# Tuning a minibinder against a bacterial L,D-transpeptidase domain

A tryptophan on one of the target's helices offers its broad indole ring to a binder, in a site it shares with histidines, prolines and arginines. The target is a bacterial L,D-TPase catalytic domain-containing protein, and the binder is a helical miniprotein of 90 residues. All structures and binding outcomes here are computed predictions, not laboratory measurements.

Target sequence: MFPIGTPSDAVIASSIPQLLPAPAPAAAAPSAMQEGQPVSLSLVLDRRRRLLMVLEDGRPRRQFPVAVGMAGWETPVGRFTVLERQSDPVWEHPQTGKLYPAGPTNPLGSRWIGFHRDCSGRRGWDGEQMLDVKGCVVAGFHGTPHRWTVGRAVSHGCVRLYDEDVRELFEMVQVGTPVTVLP

Starting binder: QEEDFSPEMFQFMENFLFLAIAMGFSDLVEEFNSFMDKGDKSVEEVLKKIEKLLKKMFKKSKKKGSSKSDMKRLKKLWKRYKKLHKKYVQ

Co-folded model of the target and the binder:
């Protein structure tokens, strides 16, 4: 944990351009996943192959090409669960704090599926220096208007899908869906 | 390996896109994405495209009267472009 300063010092933390949704209002509650849908789905992210695999009852059902974290900002390895889902996420600009609604230039695309939150702090590489990150560091699956990034190690830890793919994934998962990120 | 830009290049490209959004120039964001979607680009090609877009941002900012903080960020980004151009094109 490296809390360096007050909110007025958040400029250091905000200079690390992590794609995060705005804090969800209550109205951004999880989508209408129906009671009785299968709960046997799980997700396996292969960071080396840059593939997200959807398993149903342990068997491959679907896979998607993805962008993953770049060197120094690797997508965290481990076992996680889907923590939250947001349709048409509002994006908070990391440098200005301004909120941007869903739209064609919103860097989160049309869906957010969060699976990791680490409030112990971390450091990050900004291309020139190592910086302390204030607050919680999150990881999730989301869409992107920057289709050219899919298949590359380009993010600050989040997993990007083509926007049409994240919409498909969104309908398959629910809060609690297991997520395994391979080394 | 050569398929991915360096972390510093990706950071620069993202900073460019985020500033363009902050300044209200979503048309330039869409132009950059369209350019990138038309096949693989070299670092030199990306830097030349961003140079053109930054120049457009300066012109649009002068016409609209962008905020002091946005202009400071734009000037900082231009300075960063020059450093990267020297590193990757020279």
């Amino acid at each position: 944990m490296f809390p360096i300063g007050t909110p007025s010092d958040a400029v250091i933390a905000s200079s690390i351009p992590q794609l995060l949704p705005a804090p969800a209002p209550a109205a951004a509650a999880p989508s209408a996943m129906q009671e009785g849908q299968p709960v046997s789905l799980s997700l396996v992210l292969d960071r080396r192959r840059r593939l997200l695999m959807v398993l149903e009852d342990g068997r491959p059902r679907r896979q998607f090409p993805v962008a993953v974290g770049m060197a120094g900002w690797e997508t965290p390895v481990g076992r996680f669960t889907v923590l939250e889902r947001q349709s048409d996420p509002v994006w908070e600009h990391p440098q200005t704090g301004k909120l941007y609604p869903a739209g064609p230039t919103n860097p989160l695309g049309s869906r957010w599926i969060g699976f990791h939150r680490d409030c112990s702090g971390r450091r990050g590489w900004d291309g020139e220096q190592m910086l302390d990150v204030k607050g919680c560091v999150v990881a999730g699956f989301h869409g992107t208007p920057h289709r050219w990034t899919v298949g590359r190690a380009v993010s600050h830890g989040c997993v990007r899908l083509y926007d049409e793919d994240v919409r498909e994934l969104f309908e398959m998962v629910q809060v609690g869906t297991p997520v395994t990120v391979l080394p | 390996q050569e398929e991915d830009f360096s972390p510093e290049m990706f950071q620069f490209m993202e900073n460019f896109l985020f500033l363009a959004i902050a300044m209200g120039f979503s048309d330039l964001v869409e132009e950059f994405n369209s350019f990138m979607d038309k096949g693989d680009k070299s670092v030199e090609e990306v830097l030349k495209k961003i140079e053109k877009l930054l120049k457009k941002m300066f012109k649009k900012s002068k016409k609209k009267g962008s905020s002091k903080s946005d202009m400071k960020r734009l000037k900082k980004l231009w300075k960063r472009y020059k450093k990267l151009h020297k590193k990757y094109v020279q």

The binder's first helix runs past target Met70, His156, Arg160 and Trp91, while its second helix covers that prominent tryptophan, Trp148. Each variant makes replacements in the parent sequence, meaning the best binder so far, and is compared with it.

## 1. p.Asp4Leu

With p.Asp4Leu in the binder's N-terminal loop, computed binding is about unchanged. The aspartate only grazes target Arg50, Arg152 and Ala153, and leucine merely brushes Arg152, suggesting that the position contributes little at this stage. Some second-helix contacts with target His146 and Trp148 disappear without evident cost. The parent sequence stays.

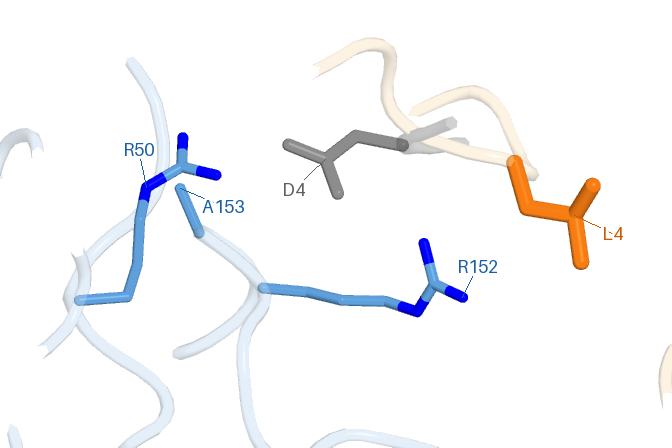
Binder p.Asp4Leu, with the old side chain in gray, the new one in orange, and target Arg50, Arg152 and Ala153 in blue. Dashes in these pictures mark polar contacts in a single prediction; some don't hold up in repeat predictions, and the text doesn't count them.

## 2. p.Asp4Glu + p.Ala22His

The pair p.Asp4Glu + p.Ala22His gives a predicted loss and is dropped. Binder Glu4 finds no lasting partner. In the first helix, Ala22 rests against target His93, whereas the larger histidine meets target Thr96 and hydrogen-bonds to Tyr100. A small side chain may fit better here, but either replacement could be responsible.

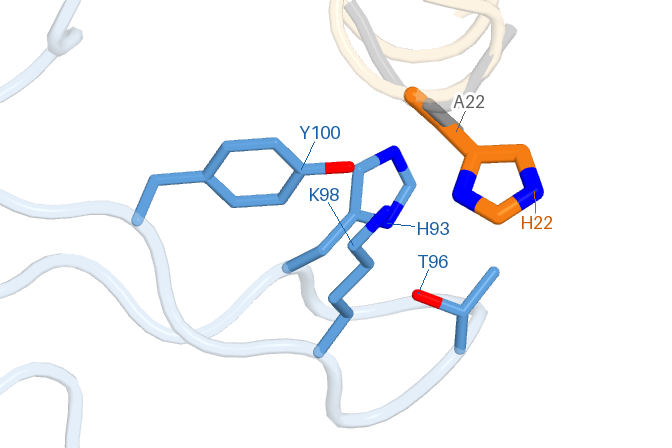
Binder p.Ala22His with target His93, Thr96, Lys98 and Tyr100.

## 3. p.Glu14Ile + p.Met36Val

The modelled interaction gets much weaker with p.Glu14Ile + p.Met36Val, and neither is kept. In the parent sequence, first-helix Glu14 forms a salt bridge with target Arg160, and second-helix Met36 lies against target Trp148. The variant cannot be placed reliably on the target, so its contacts are unknown. Removing the charge, shortening the methionine or putting β-branched residues into helices could each contribute.

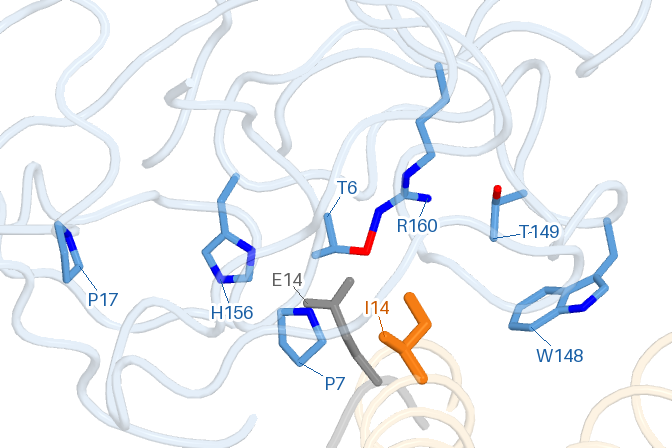
Binder p.Glu14Ile with target residues including Trp148, His156 and Arg160.

## 4. p.Asp4Arg + p.Phe10Tyr

The variant p.Asp4Arg + p.Phe10Tyr ranks about level with the parent sequence, which is retained. Binder Arg4 leans on target Arg152, bringing like charges together. In the first helix, Tyr10 keeps the phenylalanine's contact with target Val154 and adds Trp148. The replacements may both be neutral, or their effects may cancel.

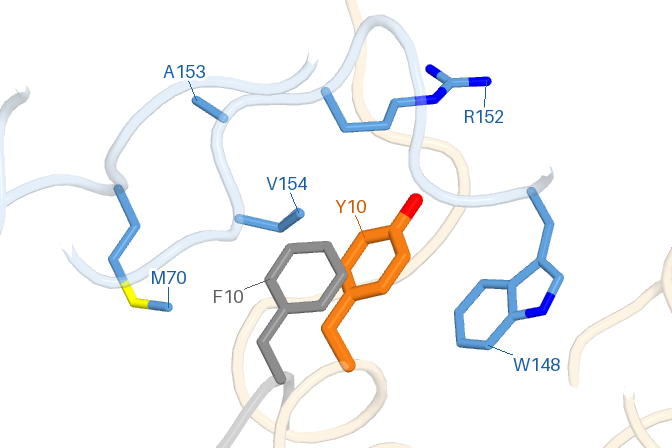
Binder p.Phe10Tyr with target Met70, Trp148, Arg152, Ala153 and Val154.

## 5. p.Gln11Asn

In the first helix, p.Gln11Asn is predicted to boost binding. Glutamine hydrogen-bonds to target His156. Asparagine, one methylene shorter, preserves that bond, adds one to the backbone of target Asp126 and sits against Met70. The shorter amide seems to match the spacing of these groups better. Elsewhere, binder Arg73 reaches target Gln95, and binder Phe18 leaves target Leu19. This variant becomes the parent sequence.

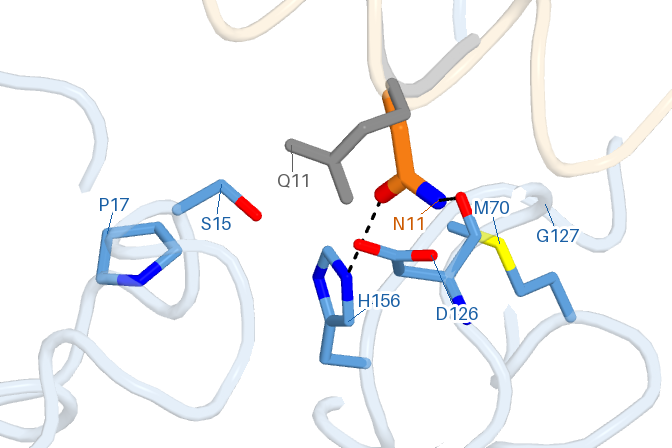
Binder p.Gln11Asn with target residues including Met70, Asp126 and His156.

## 6. p.Phe18Asp

Computed binding goes down sharply with p.Phe18Asp. The first-helix phenylalanine nestles among target Trp91, Pro94 and Pro107, with a backbone hydrogen bond to His93. Aspartate still hydrogen-bonds to His93 but gives up the ring packing, and the binder shifts on the target. A small charged group is probably a poor partner for this nonpolar patch, where it would have to shed water. The binder keeps Phe18.

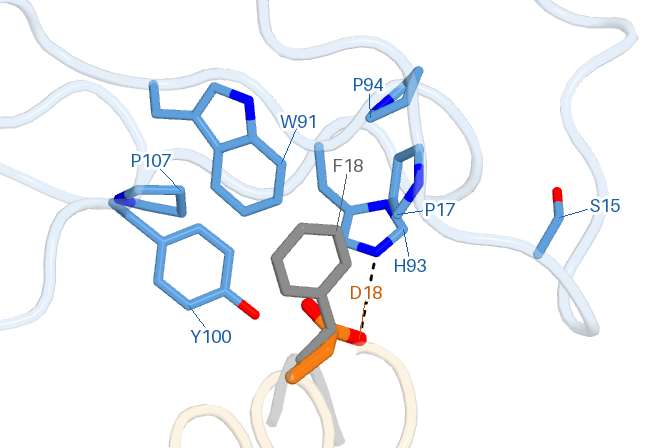
Binder p.Phe18Asp with target residues including Trp91, His93, Pro94 and Pro107.

## 7. p.Asp4Glu

On its own, p.Asp4Glu ranks lower and is set aside. In the current parent sequence, loop residue Asp4 forms a salt bridge with target Arg152, while glutamate holds no stable contact. Neighbouring binder Glu3 also lets go of target Ala153. Since the charge is the same, the extra length may disturb this particular arrangement of the loop.

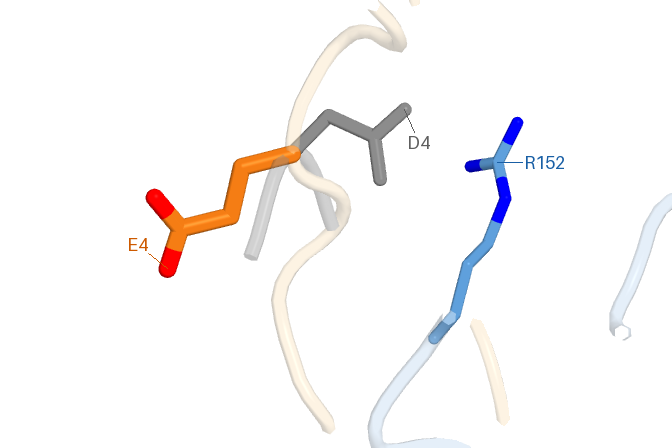
Binder p.Asp4Glu with target Arg152.

## 8. p.Asp4Glu + p.Glu14Asn

A large predicted loss follows p.Asp4Glu + p.Glu14Asn, so the parent sequence stands. Binder Asn14 cannot make the salt bridge to target Arg160 and only skims that residue, Met70 and Val154. The binder moves, and its Glu4 takes over the contacts of Glu3 with target Arg50, Arg152 and Ala153. The missing bridge to Arg160 is a plausible cause, although this pair does not isolate it.

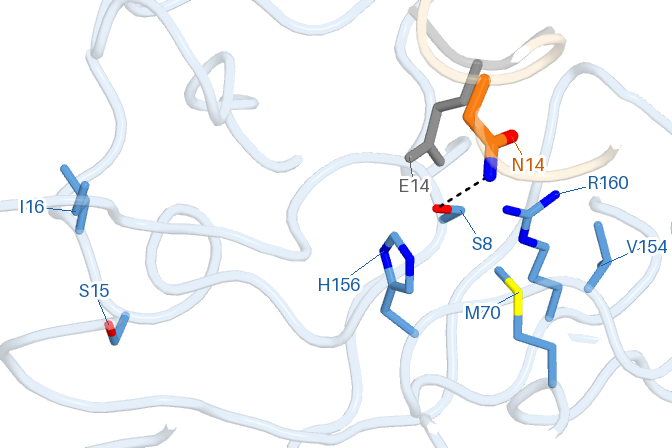
Binder p.Glu14Asn with target residues including Met70, Val154, His156 and Arg160.

## 9. p.Glu14Met

The single replacement p.Glu14Met is predicted to diminish binding greatly. Methionine settles against target His146 and Trp148 instead of pairing with Arg160, and binder Glu3 loses contacts with target Arg50, Arg152 and Ala153. Nonpolar packing apparently cannot stand in for the charge pair, a reading that also fits the isoleucine and asparagine variants. Glu14 remains in the binder.

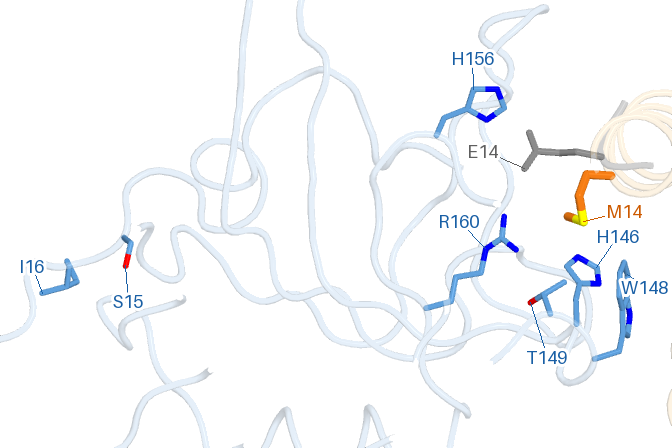
Binder p.Glu14Met with target residues including His146, Trp148 and Arg160.

## 10. p.Glu3Lys + p.Phe10Tyr

With p.Glu3Lys + p.Phe10Tyr, the modelled interaction gets stronger. In the loop, Lys3 gives up the glutamate's salt bridge to target Arg50 and its contacts with Ala153, but stays against Arg152 and makes a backbone hydrogen bond to it. Binder Asp4 switches its salt bridge from target Arg152 to Arg50, and binder Gln1 bonds to the backbone of target Arg48.

Binder Tyr10 retains the phenylalanine's packing against target Arg152 and Val154 and extends it to Met70 and Ala153. The gain could come from the rearranged loop, the wider ring contact or both, since neither replacement is tested alone. Both enter the parent sequence.

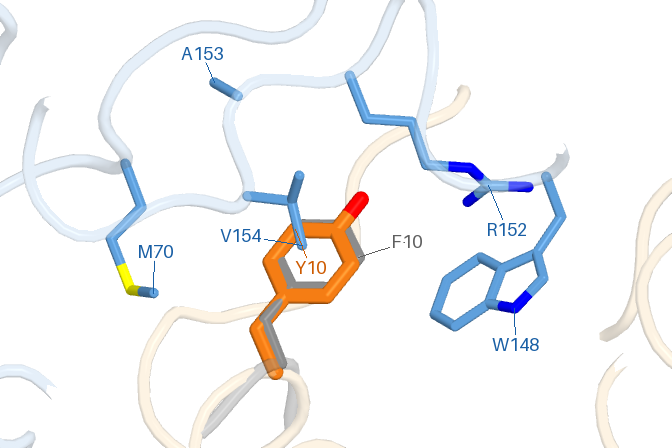
Binder p.Phe10Tyr shown with target Met70, Trp148, Arg152, Ala153 and Val154.

## 11. p.Pro7Arg + p.Arg80Val

The combination p.Pro7Arg + p.Arg80Val ranks far lower and is discarded. Early in the first helix, Arg7 keeps the proline's contact with target Met70 and adds a hydrogen bond to the Ala71 backbone. In the fourth helix, Val80 loses the arginine's salt bridge to target Glu128 and finds no substitute. The cost may lie in that broken bridge, in losing proline's rigidity, or in both.

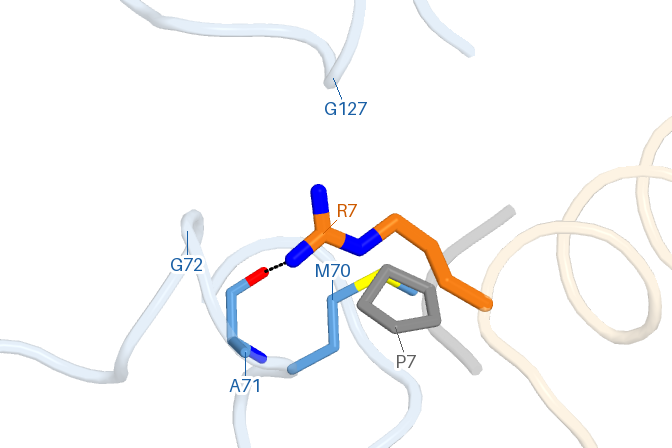
Binder p.Pro7Arg with target Met70, Ala71, Gly72 and Gly127.

## 12. p.Asp4Glu

In the parent sequence that now carries Lys3 and Tyr10, p.Asp4Glu leaves computed binding essentially where it is. Glutamate reproduces the aspartate's salt bridge to target Arg50, its packing against Arg152 and Ala153, and its bond to the Ala153 backbone. The contrast with variant 7 suggests that tolerance of the longer acid depends on its neighbours. The binder retains Asp4.

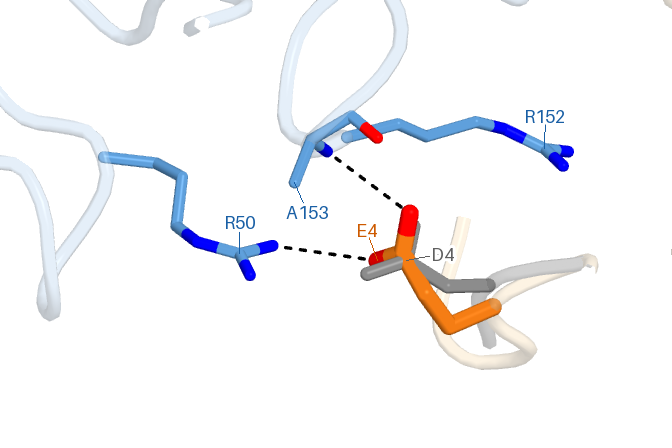
Binder p.Asp4Glu with target Arg50, Arg152 and Ala153.

## 13. p.Arg73Ala

The fourth-helix replacement p.Arg73Ala brings no clear predicted gain or loss. Arginine lies along target Gln95 and hydrogen-bonds to its backbone, while alanine makes no persistent contact. Those interactions therefore appear dispensable, perhaps because fixing a flexible side chain costs about as much as they return. The parent sequence is unchanged.

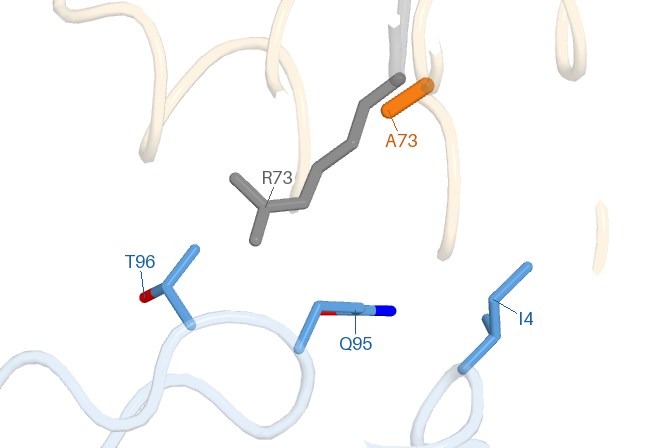
Binder p.Arg73Ala with target Ile4, Gln95 and Thr96.

## 14. p.Phe5Tyr

The modelled interaction holds steady with p.Phe5Tyr, which is not carried forward. At this loop position either ring makes only glancing contact with target Arg152, so the added hydroxyl probably has little to engage.

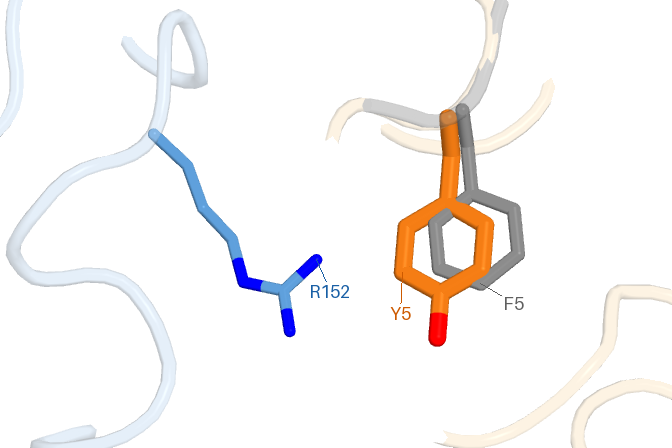
Binder p.Phe5Tyr with target Arg152.

## 15. p.Asn33Arg

Computed binding goes down with p.Asn33Arg in the second helix. Asparagine hydrogen-bonds to target His146 and Trp148, whereas arginine loses those bonds and rests on Pro145. The compact amide likely suits the nitrogen-containing rings in a way the long, charged side chain cannot. Some contacts of the binder's N-terminal loop also lapse. The parent sequence keeps Asn33.

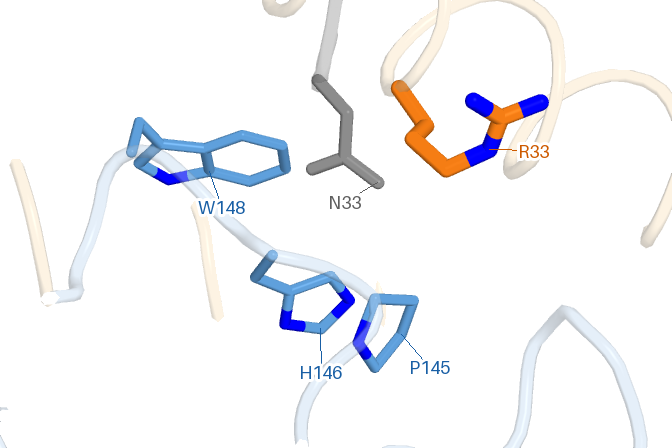
Binder p.Asn33Arg with target Pro145, His146 and Trp148.

## The resulting design

The best design is variant 10, which carries p.Glu3Lys + p.Phe10Tyr + p.Gln11Asn. It ranks far higher than the starting binder, and its interface is predicted with confidence.

Final binder: QEKDFSPEMYNFMENFLFLAIAMGFSDLVEEFNSFMDKGDKSVEEVLKKIEKLLKKMFKKSKKKGSSKSDMKRLKKLWKRYKKLHKKYVQ

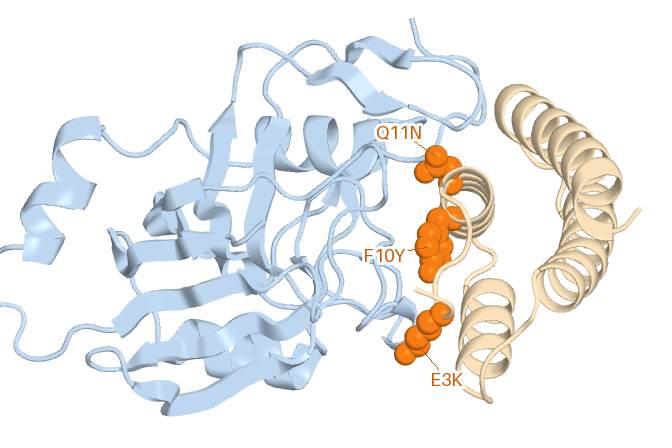
The whole final complex, with the target in pale blue, the binder in pale orange and the side chains that differ from the start as orange spheres.

## What this target wants from a binder

The predictions favor an interface anchored on the binder's first helix. The clearest preferences are glutamate at position 14, paired with target Arg160, and a large nonpolar ring at 18, against target Trp91, Pro94 and Pro107. Short amides are favored at binder position 11, beside target His156 and Asp126, and at second-helix position 33, beside target His146 and Trp148.

Binder Lys3 and Tyr10 are favored as a pair, with Asp4 facing target Arg50. Keeping binder Pro7, Ala22, Met36 and Arg80 is prudent, though each is replaced only alongside another residue. Binder position 5 tolerates tyrosine and position 73 tolerates alanine, while glutamate at 4 is at best neutral.

The predictions argue against removing the acid at binder position 14, putting an acid at 18, or exchanging the short amide at 33 for a long basic side chain.